Scientist: How does a nanobody grip a site that mixes aromatic rings, which favor burial, with acidic side chains, which favor water? The target is a DUF952 domain-containing protein from Leptolyngbyaceae.

Target: MDVILHITSRSHWQHAQQASAYCADSLDSEGFIHCSTPNQVVWVANTFYQGQSGLVLLCIAPSQVQPELRYDEIETGERFPHIYGPLNLDAVIQVLEFEPDTAGRFVLPGAIAFSRVQTFKLISSRS

Starting nanobody: EVQLQASGGGLVQAGGSLRLSCAASGRTLRGYDMAWFRQAPGKEREFVTAISGLTGRTSYTDSVKGRFTISRDNAKNTVYLEMNSLKPEDTAVYYCATRMGLYGRFLDIESHYDYWGQGTQVTVSS

Backbone model:
Amino acid sequence: MDVILHITSRSHWQHAQQASAYCADSLDSEGFIHCSTPNQVVWVANTFYQGQSGLVLLCIAPSQVQPELRYDEIETGERFPHIYGPLNLDAVIQVLEFEPDTAGRFVLPGAIAFSRVQTFKLISSRS
Amino acid sequence: EVQLQASGGGLVQAGGSLRLSCAASGRTLRGYDMAWFRQAPGKEREFVTAISGLTGRTSYTDSVKGRFTISRDNAKNTVYLEMNSLKPEDTAVYYCATRMGLYGRFLDIESHYDYWGQGTQVTVSS
Repeated sequence: MDVILHITSRSHWQHAQQASAYCADSLDSEGFIHCSTPNQVVWVANTFYQGQSGLVLLCIAPSQVQPELRYDEIETGERFPHIYGPLNLDAVIQVLEFEPDTAGRFVLPGAIAFSRVQTFKLISSRS
Repeated sequence: EVQLQASGGGLVQAGGSLRLSCAASGRTLRGYDMAWFRQAPGKEREFVTAISGLTGRTSYTDSVKGRFTISRDNAKNTVYLEMNSLKPEDTAVYYCATRMGLYGRFLDIESHYDYWGQGTQVTVSS
């Protein structure tokens, strides 16, 4: 499973549903929407979004993204998914609440963690 | 939301020194790239220097190398620009700017910076 994830505010996502496309603020200034893989998103959240409430996690199917999707290298050598255009809403296959705990820290939502664990277990054995 | 406040500008004679500060509020800048840009009267805004939030790597435009030093204090949520051996050509409004450290390796692309301070005037007299 190759889901990619985008952190945004609940209100911004609600606005996008009325506008028929999702445009992150970075799309206007930078030309792309910042995304993360499941292995990256918790680190991103805890680095840049610590303690912020009112967030949702957009779960995006890469094969359904209409704009160009690139995995661009950042300074550390790690590659992150970037969507170079307005995100078509039918590429968003799930929207999850994404709230920090009482210490302001984020963890991977169970819905994503369960899917990834189940996928790996099916491939390698469920022991 | 990040708000940036640049300060420390002023009038100084050529050869003098100044220290600029850029204090952030609204959230921590841990992991954020921080940059200084400057705009002289009648000119386009240009890159001066930046520091990577993830690695601490610095970049400087050629005309300031060896004279300017960028640093950050994450506990104070502040970035500094030490400017030494100032020249009249350094006269400009200096702007601090920041972005999440999730961009590529180039720190000097102005359009990649999402949050900007109001700027502080530096005037270097001959």

Colleague: Numbering each chain sequentially, the target offers W43 and F48 among its aromatics, and E30 and E75 among its acids. Every structure and outcome here comes from computational prediction, not from an assay.

Scientist: The binder's G101, in CDR3, grazes target F48 and I74. G101V: keep or toss?

Colleague: Toss; predicted binding worsens sharply, and no reliable pose emerges. The loop may need glycine's small size or backbone freedom.

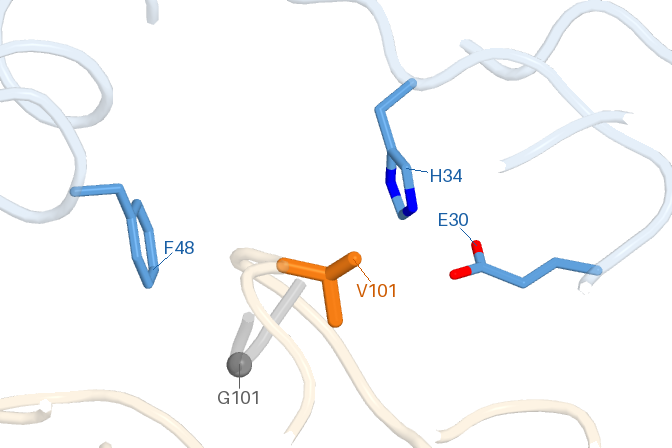
G101V overlaid on the earlier pose, with the old residue gray, the new one orange, and target E30, H34 and F48 blue. In every panel, a dashed line is a polar contact in that particular model; only those that persist from model to model count as bonds in the text.

Scientist: In CDR1, R30 hydrogen-bonds to target Q50 and the N46 backbone. In CDR2, T55 touches and hydrogen-bonds to target E75. Do R30S and T55L together improve or spoil binding?

Colleague: They are predicted to improve it, making this the running best. S30 only brushes target T47, while L55 lies against target E75 and T76 and bonds to E75 through its backbone. Binder L102 also gains target H34. Broader packing may help, but neither mutation is isolated.

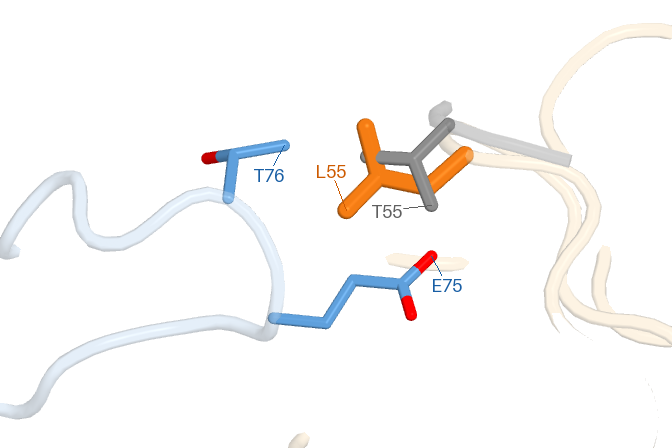
T55L beside target E75 and T76.

Scientist: Is L55R, replacing that leucine against target E75 and T76, tolerated without loss of affinity?

Colleague: No, predicted affinity falls. Arginine touches E75 but forms no salt bridge, and loses T76 and the backbone bond. Packing seems to matter more here than opposite charge.

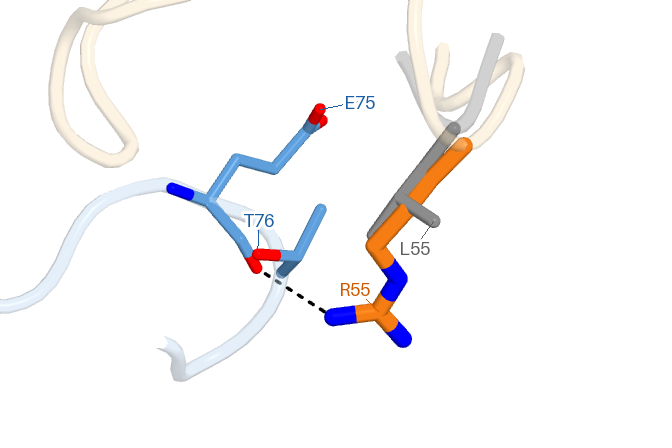
L55R beside target E75 and T76.

Scientist: CDR2's L54 rests on target W43 and T76, and CDR3's Y103 on target S26, E30, F32 and H34. Does the design with L54Y and Y103L lose affinity?

Colleague: Yes, a large loss is predicted, with no dependable pose. Crowding at 54 or losing the ring at 103 could be responsible.

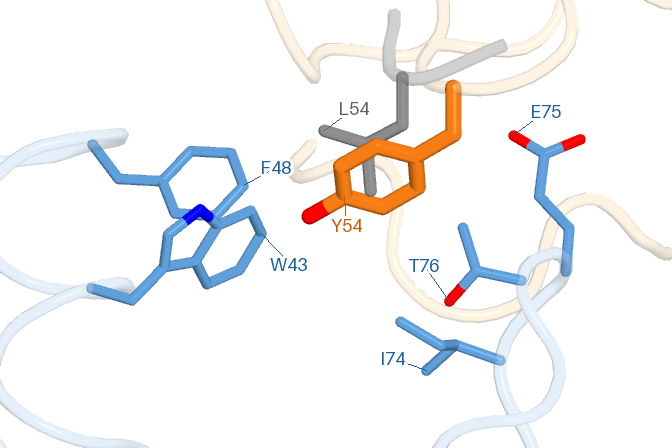
L54Y near target W43, F48 and T76.

Scientist: CDR3's S111 hardly meets target S29. Suppose S111R is introduced. What happens to binding?

Colleague: Little change is predicted, so serine stays. Arginine only skims target S29 and E30, probably too loosely for its charge to count.

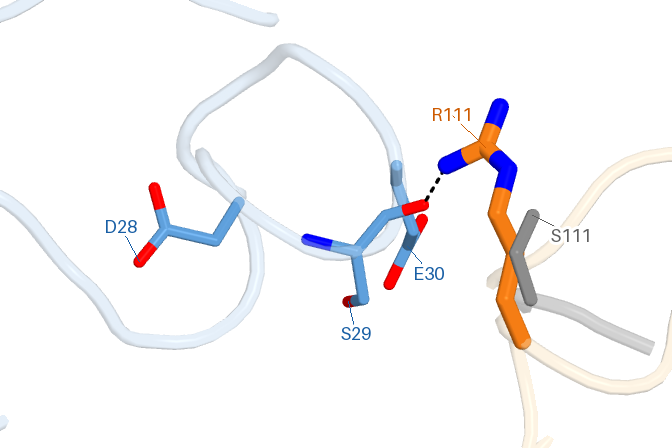
S111R near target D28, S29 and E30.

Scientist: CDR3's L102 contacts target H34, W43 and F48, and Y103 still meets target S26, E30, F32 and H34. L102F with Y103F: keep or toss?

Colleague: Toss; modelled binding worsens. F102 gains target V44, I74 and F80 but loses W43, while F103 shifts toward target D72, E73 and H82. Both make backbone bonds with target E75, yet binder L55 and H112 lose contacts. The pair may displace the surrounding loops.

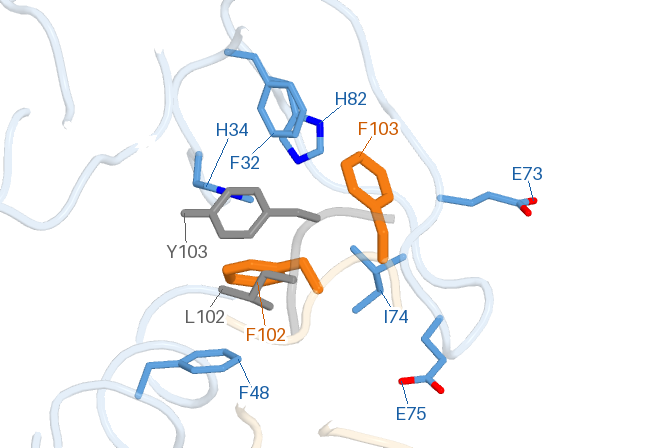
L102F and Y103F among target F32, H34, F48, E75 and H82.

Scientist: Back at the leucine lying on target E75 and T76, does L55N tend to improve or spoil binding?

Colleague: It is predicted to spoil it badly, leaving no reliable pose. Asparagine is close to leucine in size, which suggests that this position needs nonpolar surface.

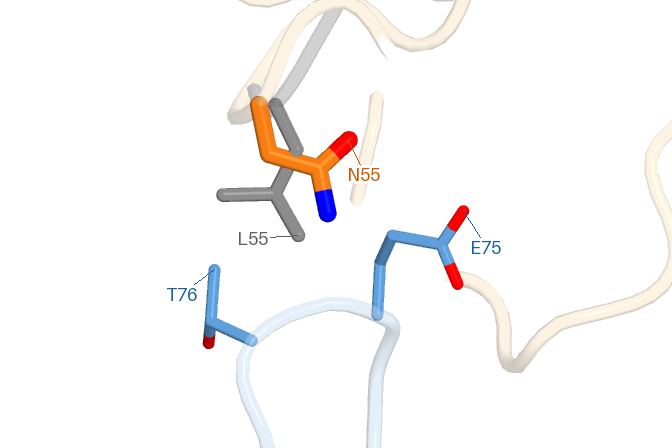
L55N beside target E75 and T76.

Scientist: With L102 against target H34, W43 and F48, and Y103 around target E30 and F32, is L102D plus Y103F tolerated?

Colleague: No, computed affinity drops steeply, and the binder cannot be placed with confidence. Burying a carboxylate among aromatics is a likely cost, though Y103F may contribute.

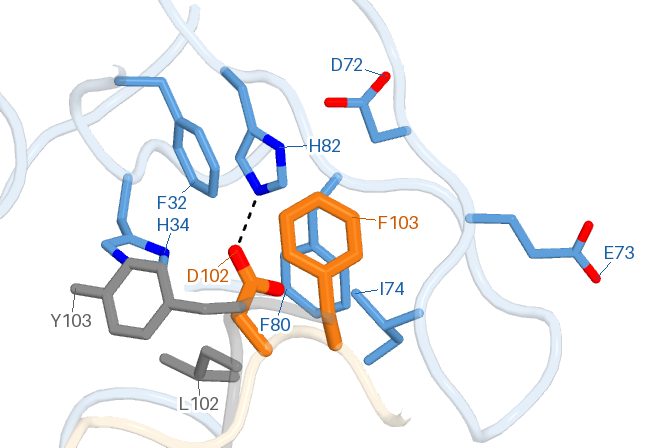
L102D and Y103F near target F32, H34, I74 and F80.

Scientist: CDR3's D114 hydrogen-bonds to target S29. Does the D114H design lose affinity?

Colleague: No, it gains predicted affinity and becomes the running best. Histidine lies against target S26 and E30 and hydrogen-bonds to E30, as binder Y103 now does too. Replacing an acid with a hydrogen-bond donor plausibly suits that glutamate.

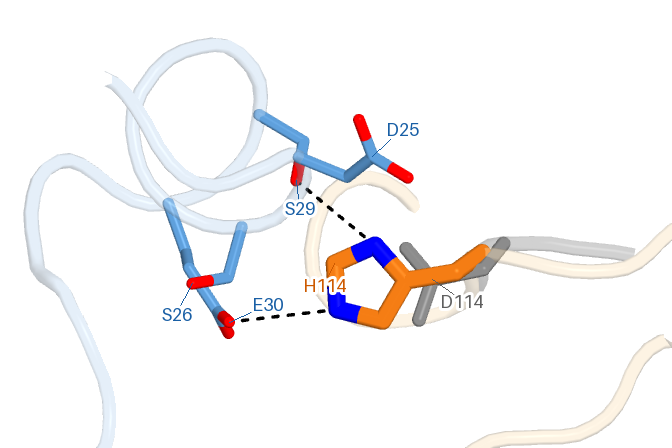
D114H near target S26, S29 and E30.

Scientist: Binder L102 now touches target W43, F48, I74 and F80. Suppose L102F is introduced alone. What happens?

Colleague: Binding is expected to weaken greatly. The ring keeps target F48 and F80 but trades W43 and I74 for H34 and V44, and binder S111 loses its bonds to target S29. Both designs with F102 lose W43, so the ring probably fits this hollow differently from leucine.

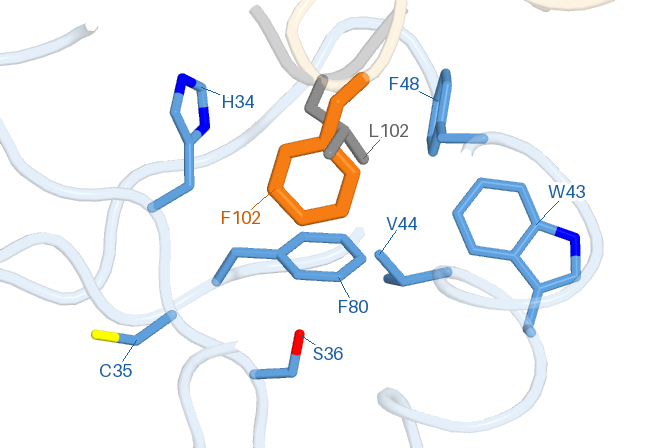
L102F among target H34, W43, V44, F48 and F80.

Scientist: CDR1's G31 makes only glancing contact with target T47 and F48. G31N: keep or toss?

Colleague: Keep; predicted binding improves, giving a new running best. Asparagine settles against both residues, apparently filling space that glycine leaves empty.

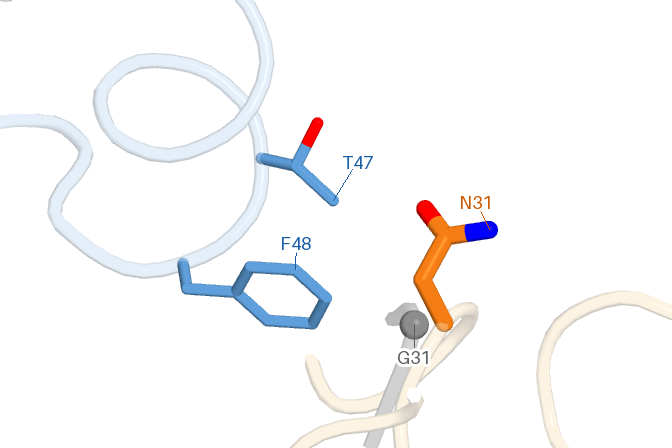
G31N beside target T47 and F48.

Scientist: In CDR1, R27 and Y32 both hydrogen-bond to the backbone of target F48, and Y32 also leans on that residue. Do R27F and Y32W improve or spoil binding?

Colleague: They improve it in the prediction, and both join the running best. F27 has no lasting target contact, W32 rests on F48, and both hydrogen bonds disappear. A larger ring may cover F48 better, but the contacts don't explain the gain or assign the credit.

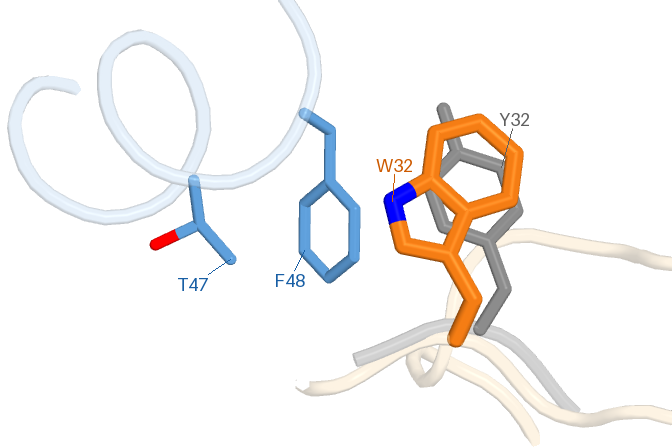
Y32W beside target T47 and F48.

Scientist: Binder L54 touches target W43, E75 and T76, and binder L102 touches target W43, V44, F48 and F80. Is L54F with L102I tolerated?

Colleague: No, much of the predicted affinity is lost. F54 adds target I74, but I102 loses W43 and V44, and binder L55 leaves T76. Isoleucine's branching may fit poorly, although the ring at 54 could also disturb things.

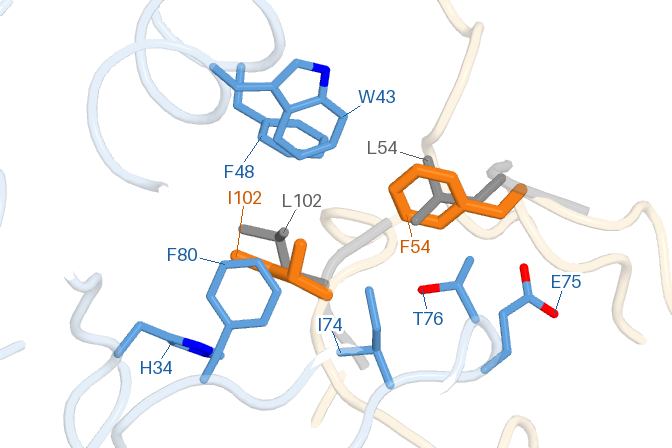
L102I and L54F among target W43, F48, I74, T76 and F80.

Scientist: CDR3's H112 sits against target E30. Does the H112Y design lose affinity?

Colleague: Yes, modelled affinity falls. Tyrosine also sits against E30, so the contacts offer no explanation.

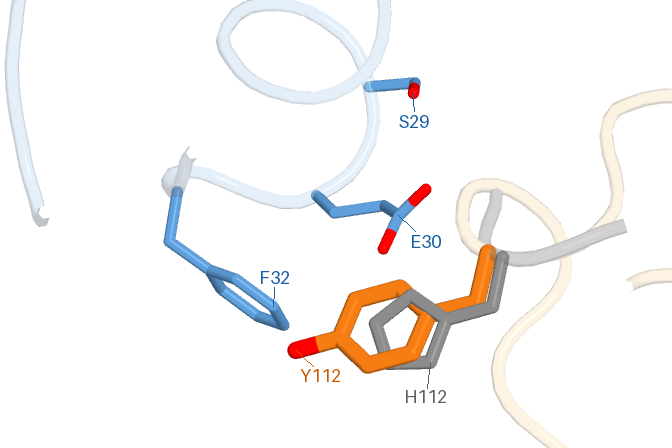
H112Y near target S29, E30 and F32.

Scientist: Besides touching target W43, E75 and T76, binder L54 bonds to E75 through its backbone. What would L54I do?

Colleague: Predicted binding hardly changes, so leucine stays. Isoleucine loses E75 but keeps W43 and T76, which may be the contacts that matter here.

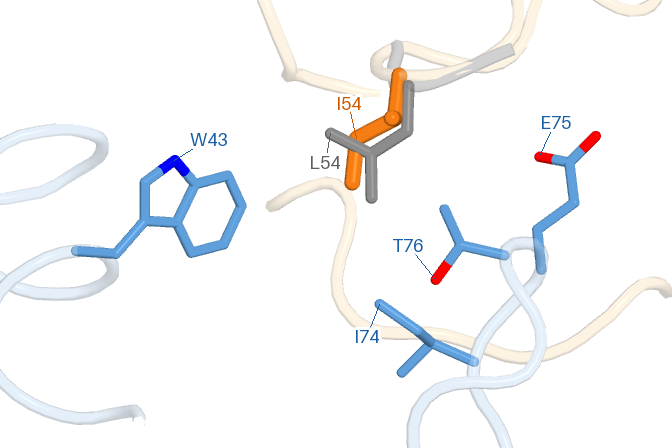
L54I near target W43, E75 and T76.

Scientist: CDR2's S52 hydrogen-bonds to target E75, and binder G101 still grazes target F48 and I74. S52I with G101R: keep or toss?

Colleague: Toss; computed binding is far worse, with no trustworthy pose. Given G101V, losing glycine could be enough, but isoleucine also removes serine's bonding hydroxyl.

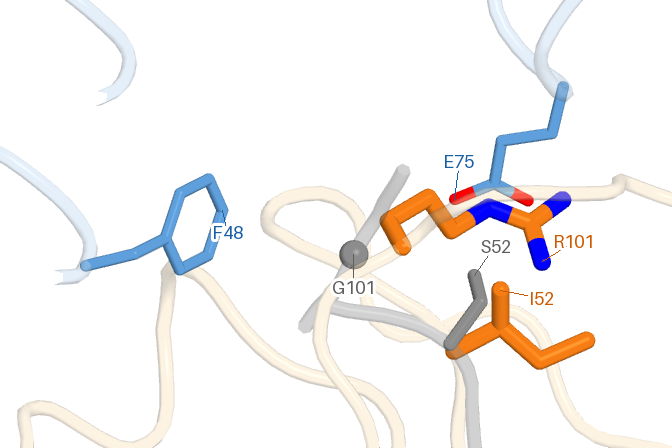
G101R and S52I overlaid on the earlier pose, near target F48 and E75.

Scientist: Which design is best overall?

Colleague: The one carrying R27F, R30S, G31N, Y32W, T55L and D114H. Its interface is confidently modelled, and its predicted binding is far better than the starting nanobody's.

Final nanobody: EVQLQASGGGLVQAGGSLRLSCAASGFTLSNWDMAWFRQAPGKEREFVTAISGLLGRTSYTDSVKGRFTISRDNAKNTVYLEMNSLKPEDTAVYYCATRMGLYGRFLDIESHYHYWGQGTQVTVSS

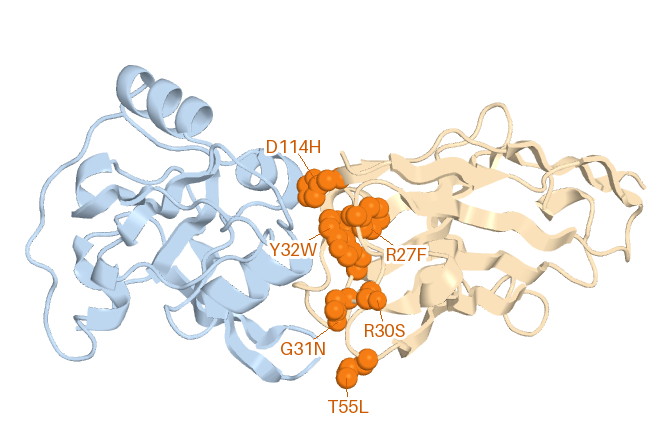
The final complex, with the target pale blue, the binder pale orange, and side chains that differ from the start as orange spheres.

Scientist: So what does this target want from a binder?

Colleague: The predictions favor leucine at binder position 102, nestled among target W43, V44, F48 and F80, with glycine beside it at 101. Binder N31, W32 and M100 add cover around target F48. In CDR2, they favor aliphatic side chains, leucine or isoleucine at 54 and leucine at 55, along target W43, E75 and T76, with binder S52 hydrogen-bonding to E75. Around target E30, they favor polar rings: binder Y103 and H114 supply hydrogen bonds, and H112 packs alongside.

They disfavor replacing glycine at 101, phenylalanine at 102, arginine or asparagine at 55, and tyrosine at 112. Aromatics at 54, aspartate or isoleucine at 102, and replacements at 52 or 103 also fare poorly, but they appear only in paired mutations, so their individual costs remain uncertain.